# Antibody replacements against the KEOPS complex Pcc1-like subunit

Target, the KEOPS complex Pcc1-like subunit from Methanobacteriales: MKIKATITFCYQNDKQAEVAFKSLLPDNMGYLESRQSHNSLICNLKGKSLKTILSTADDLIFSEMLVEKVLEIQ

Starting antibody Fv, numbered sequentially along each chain: VH: QVQLVQSGAEVKKPGSSVKVSCKASGYTFTSYYIHWVRQAPGQGLEWIGVIDPSLGAAAYNQKFKGRATITADKSTSTAYMELSSLRSEDTAVYYCARWRLRPEDSIRDVAVWGQGTLVTVSS VL: QIQLTQSPSSLSASVGDRVTITCSASSSDFFVYWYQQKPGKAPKAWIYKHSNLASGVPSRFSGSGSGTDYTLTISSLQPEDFATYYCQQSSGASWTFGGGTKVEIK

Every structure and every effect on binding described here is computed rather than measured.

## 1. Heavy-chain Ala58 to Val

Problem: Is binding impaired by changing heavy-chain Ala58 to Val?

Solution: Yes, predicted binding is greatly impaired, so the starting design remains the reference. The backbone of this CDR-H2 alanine hydrogen-bonds to target Lys69. Valine's branched side chain may crowd the site, but the mutant cannot be placed reliably on the target, leaving the cause uncertain.

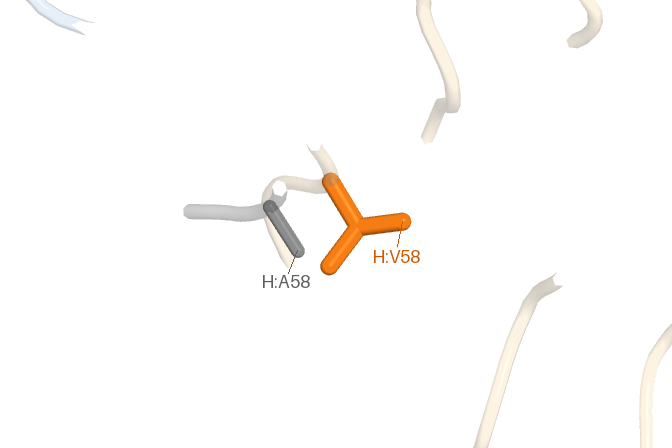
Heavy-chain Ala58 (gray) to Val (orange), with no target residue (blue in other close-ups) near enough to draw. Here and below, any dashes link polar atoms that lie close in one sampled model; the description keeps to bonds found in a majority of the models.

## 2. Heavy-chain Leu55 to Tyr

Problem: Does heavy-chain Leu55 to Tyr disrupt association with the target?

Solution: Yes, modelled association is severely disrupted, and leucine stays. From CDR-H2 it rests against target Ser23, Leu66 and Val67. The mutant has no dependable structure, but tyrosine may be too bulky or polar for this largely hydrophobic patch.

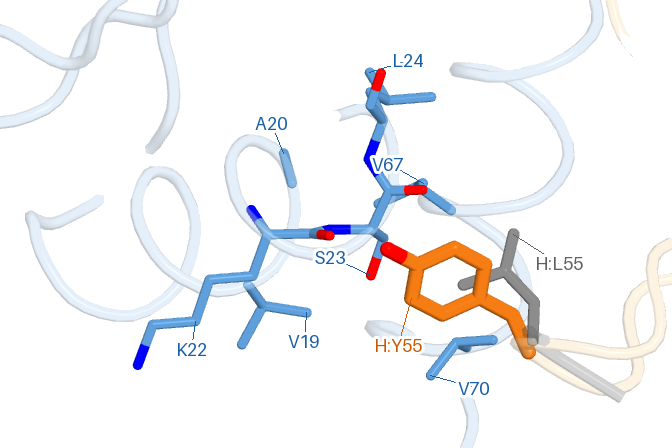
Heavy-chain Leu55 to Tyr, overlaid on the reference pose, near target Ser23, Leu24, Val67 and Val70.

## 3. Light-chain Gly92 to Phe

Problem: Is the light-chain Gly92 to Phe mutant a stronger or weaker binder than the reference?

Solution: Much stronger, by prediction, and it becomes the reference. This CDR-L3 position keeps its backbone hydrogen bond to target Asp58, while the new ring lies against target Asp58, Ile61 and Phe62. Burying that surface probably outweighs a lost hydrogen bond between heavy-chain Tyr33 and target Ser63.

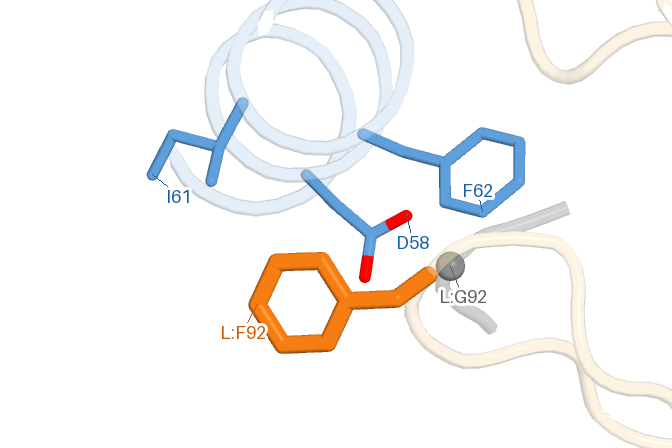
Light-chain Gly92 to Phe, with target Asp58, Ile61 and Phe62.

## 4. Heavy-chain Pro103 to Asp

Problem: Is binding impaired by heavy-chain Pro103 to Asp?

Solution: Yes, computed binding is badly impaired, and the reference stands. This CDR-H3 proline contacts target Tyr31, Thr52, Ser55 and Thr56, whereas aspartate finds no lasting partner. Its negative charge may be repelled by nearby target Asp59.

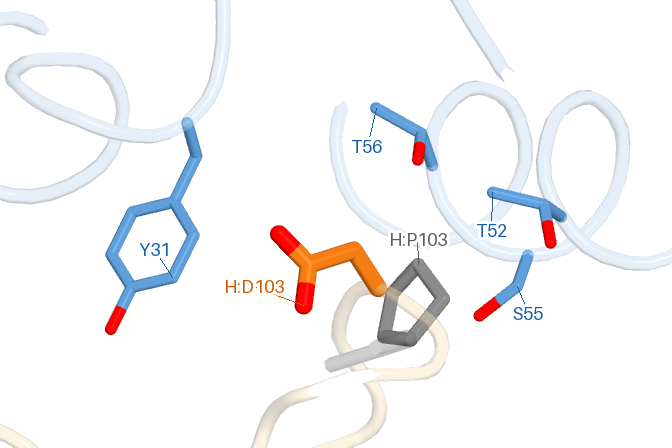
Heavy-chain Pro103 to Asp, with target Tyr31, Thr52, Ser55 and Thr56.

## 5. Heavy-chain Arg102 to Lys

Problem: Does heavy-chain Arg102 to Lys disrupt association?

Solution: Yes, predicted association is severely disrupted, so arginine stays. From CDR-H3 it forms a salt bridge with target Asp59, hydrogen-bonds to the backbone of target Asp27 and leans on target Tyr31. Lysine only grazes target Ser63, suggesting that charge alone cannot replace arginine's flat guanidinium group.

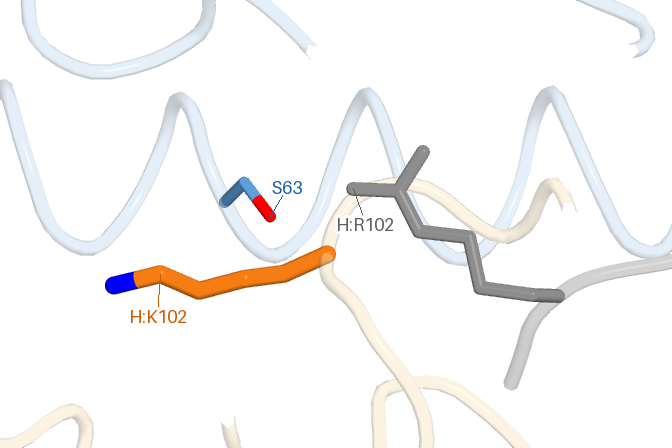
Heavy-chain Arg102 to Lys near target Ser63, with the reference overlaid on the mutant pose.

## 6. Light-chain Ser28 to Tyr

Problem: Does light-chain Ser28 to Tyr give a stronger or weaker binder?

Solution: Weaker, as modelled, and the replacement is dropped. Both residues hydrogen-bond to target Lys51 through the CDR-L1 backbone, so the ring adds no contact. The cost may be indirect, since heavy-chain Pro103 loses contact with target Tyr31 and Thr52.

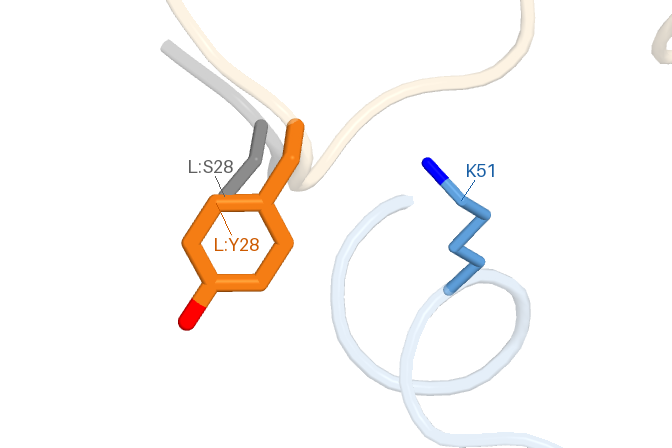
Light-chain Ser28 to Tyr, with target Lys51.

## 7. Heavy-chain Glu104 to Asp

Problem: Is binding impaired by heavy-chain Glu104 to Asp?

Solution: Yes, predicted binding is impaired, and glutamate stays. It hydrogen-bonds from CDR-H3 to target Thr52, while aspartate, perhaps too short to reach, merely brushes target Met29. The salt bridge between heavy-chain Arg100 and target Asp59 also disappears.

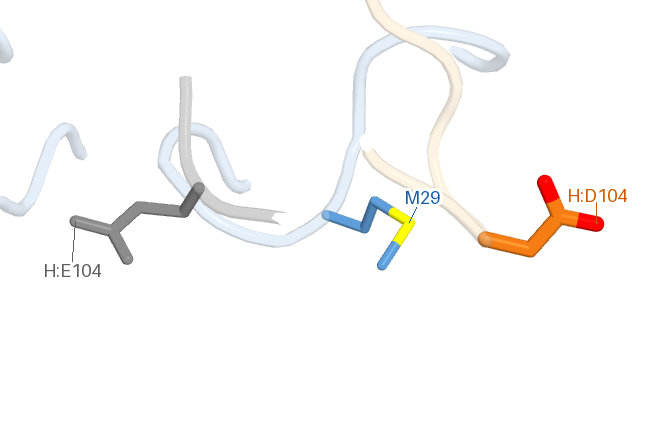
Heavy-chain Glu104 to Asp near target Met29, with the reference overlaid on the mutant pose.

## 8. Heavy-chain Leu101 to Lys

Problem: Does heavy-chain Leu101 to Lys disrupt association?

Solution: No, computed association is promoted, and this mutant becomes the reference. The CDR-H3 leucine sits against target Ser55 and Asp58, whereas lysine forms a salt bridge with target Asp27, which heavy-chain Arg100 gives up. Heavy-chain Arg102 also gains hydrogen bonds to target Asn28 and the target Asp59 backbone. A more positive loop plausibly suits this acidic surface.

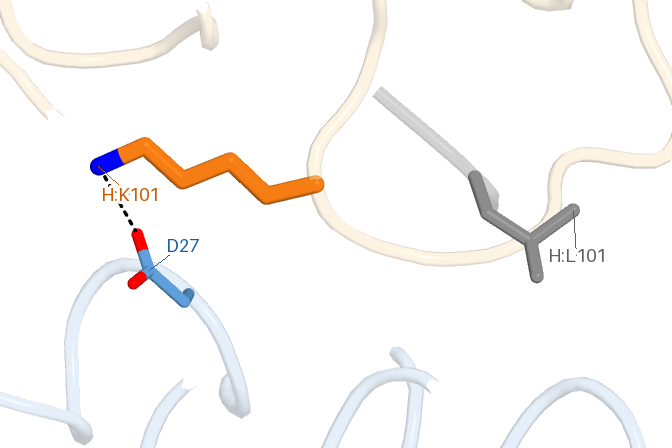
Heavy-chain Leu101 to Lys near target Asp27, with the previous reference overlaid on the mutant pose.

## 9. Heavy-chain Pro103 to Asn

Problem: Is the heavy-chain Pro103 to Asn mutant a stronger or weaker binder?

Solution: Neither; it is predicted to be about on par, and proline stays. Proline now lies against target Ser55, Thr56 and Asp59. Asparagine hydrogen-bonds to the first through its side chain and to the others through its backbone. Since it resembles aspartate in size, the earlier penalty probably reflects charge.

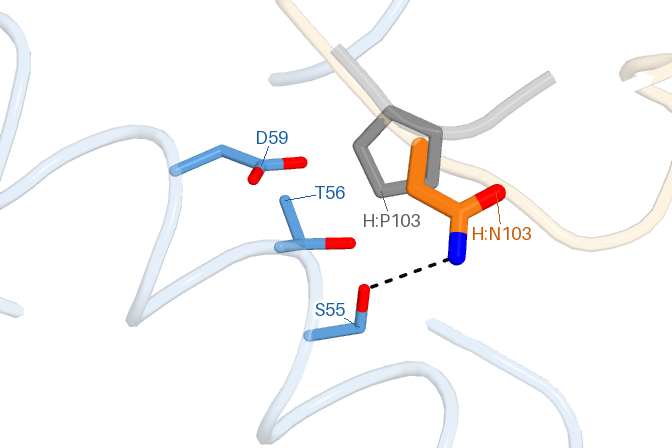
Heavy-chain Pro103 to Asn, with target Ser55, Thr56 and Asp59.

## 10. Heavy-chain Ala58 to Leu

Problem: Is binding impaired by heavy-chain Ala58 to Leu?

Solution: Yes, modelled binding is greatly impaired, and alanine stays. The backbone hydrogen bond to target Lys69 is lost, leucine scarcely reaches target Phe62, and heavy-chain Val50 loses contact with that ring. As with valine, extra bulk may displace CDR-H2.

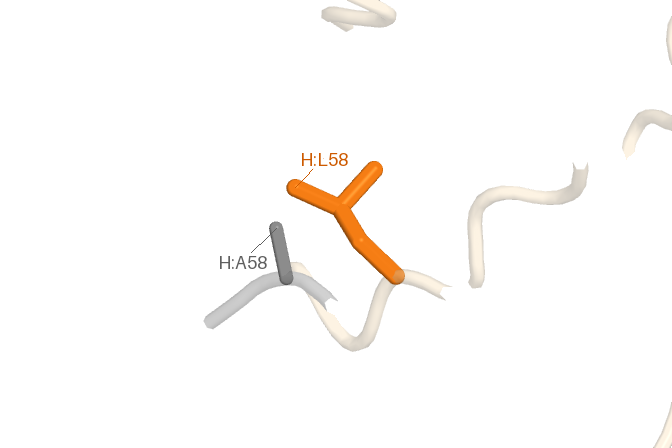
Heavy-chain Ala58 to Leu, with no target residue near enough to draw.

## 11. Heavy-chain Pro103 to Gly

Problem: Does heavy-chain Pro103 to Gly disrupt association?

Solution: No, predicted association is essentially unaffected, and the reference stands. Glycine gives up proline's contacts with target Ser55, Thr56 and Asp59 and only skims target Tyr31. New hydrogen bonds, from heavy-chain Tyr33 to target Asp59 and heavy-chain Arg100 to target Ser55, may compensate.

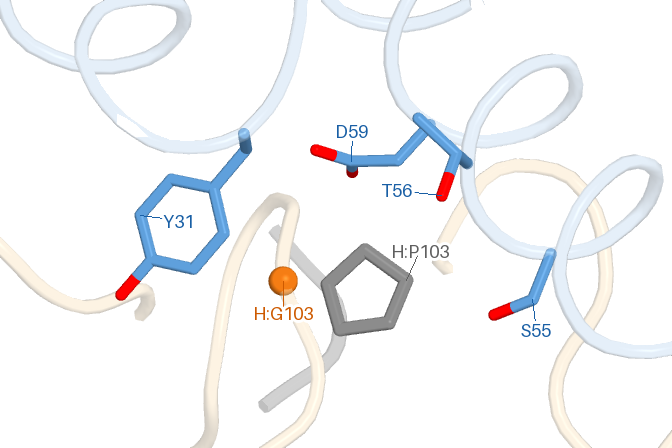
Heavy-chain Pro103 to Gly, with target Tyr31, Ser55, Thr56 and Asp59.

## 12. Heavy-chain Leu55 to Ser

Problem: Does heavy-chain Leu55 to Ser give a stronger or weaker binder?

Solution: Far weaker, as computed, so leucine stays. Its contacts with target Leu66 and Val67 give way to a faint touch on target Val70. Together with the tyrosine mutant, this suggests that the patch prefers a medium-sized hydrophobic side chain.

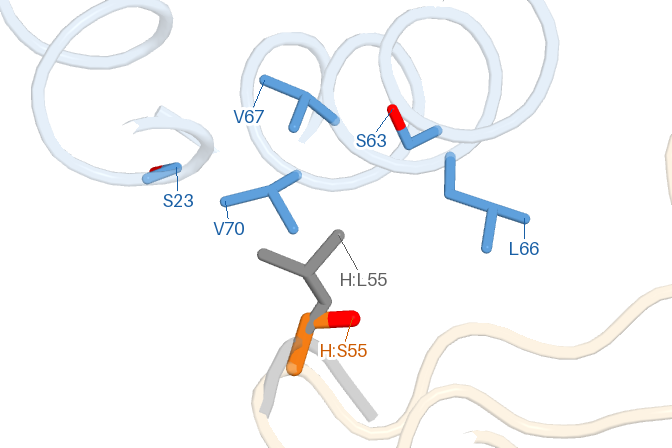
Heavy-chain Leu55 to Ser, with target Ser23, Ser63, Leu66, Val67 and Val70.

## 13. Light-chain Ser91 to Arg

Problem: Is binding impaired by light-chain Ser91 to Arg?

Solution: No, predicted binding is preserved, and the reference is unchanged. Either residue at this CDR-L3 position makes only marginal contact with target Asp58. Despite the opposite charges, arginine forms no salt bridge with it.

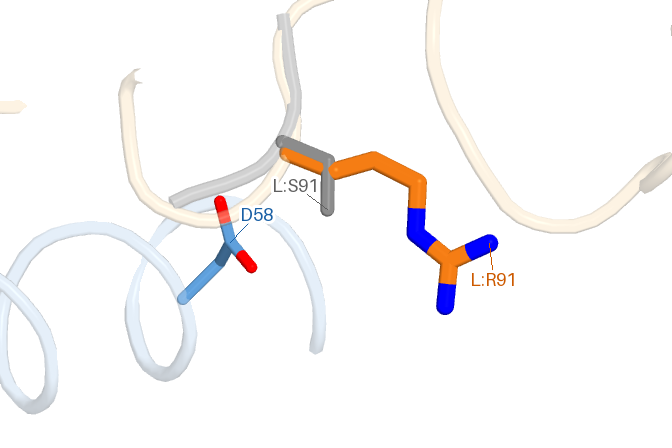
Light-chain Ser91 to Arg, with target Asp58.

## 14. Heavy-chain Arg102 to His

Problem: Does heavy-chain Arg102 to His disrupt association?

Solution: Yes, modelled association is severely disrupted, and arginine stays. It contacts target Asp27, Tyr31 and Asp59 and hydrogen-bonds to the target's Asn28, Ser63 and Asp59 backbone. Histidine retains only the Tyr31 contact. Like lysine, it apparently lacks arginine's combination of reach and multiple hydrogen-bond donors.

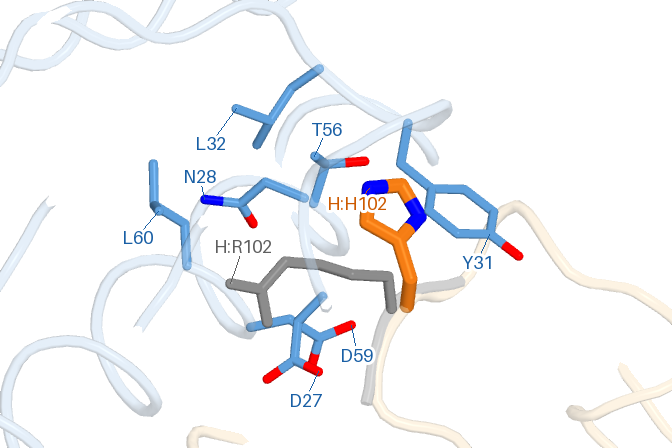
Heavy-chain Arg102 to His, with target residues including Asp27, Asn28, Tyr31 and Asp59.

## 15. Light-chain Ala93 to Gly

Problem: Is the light-chain Ala93 to Gly mutant a stronger or weaker binder?

Solution: Stronger, by prediction, and it becomes the reference. The CDR-L3 alanine rests on target Phe62, which glycine hardly reaches, and light-chain Phe92 also loses contact with that ring. These losses do not explain the gain, though glycine might relieve backbone strain.

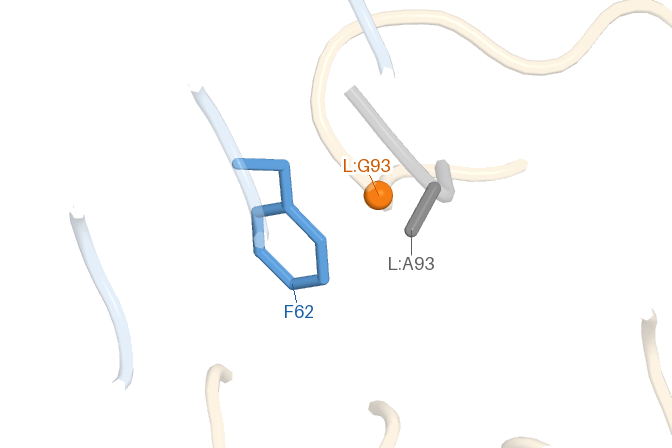
Light-chain Ala93 to Gly, with target Phe62.

## 16. Light-chain Ser28 to Gly

Problem: Is binding impaired by light-chain Ser28 to Gly?

Solution: No, computed binding is preserved, and serine stays. The hydrogen bond to target Lys51 comes from the backbone and survives, which probably makes the side chain dispensable.

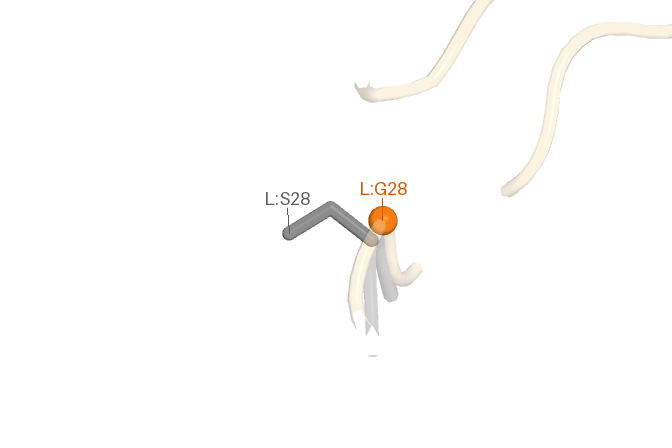
Light-chain Ser28 to Gly, with no target residue near enough to draw.

## What the target wants from a binder

The best design combines light-chain Gly92 to Phe, heavy-chain Leu101 to Lys and light-chain Ala93 to Gly, and is predicted to bind far more strongly than the start.

Its sequence: VH: QVQLVQSGAEVKKPGSSVKVSCKASGYTFTSYYIHWVRQAPGQGLEWIGVIDPSLGAAAYNQKFKGRATITADKSTSTAYMELSSLRSEDTAVYYCARWRKRPEDSIRDVAVWGQGTLVTVSS VL: QIQLTQSPSSLSASVGDRVTITCSASSSDFFVYWYQQKPGKAPKAWIYKHSNLASGVPSRFSGSGSGTDYTLTISSLQPEDFATYYCQQSSFGSWTFGGGTKVEIK

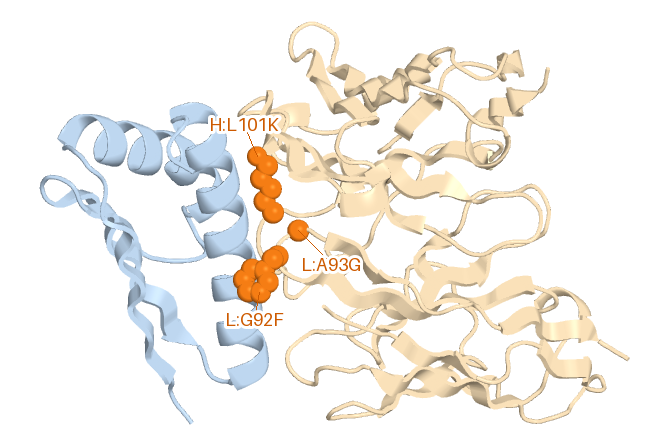
The final complex, with the target pale blue, the binder pale orange and side chains that differ from the start as orange spheres.

Against target Asp27 and Asp59, the predictions favor a basic heavy-chain CDR-H3, with lysine at 101 and specifically arginine at 102. In that loop, glutamate is preferred to aspartate at 104, and 103 accepts neutral proline, asparagine or glycine but not aspartate.

On the target's hydrophobic helical surface, they favor light-chain Phe92 against target Ile61, followed by glycine at light-chain 93, and heavy-chain Leu55 against target Leu66 and Val67, where neither tyrosine nor serine serves. They disfavor enlarging heavy-chain Ala58 or placing a bulky ring at light-chain 28, positions whose hydrogen bonds to the target come from the backbone.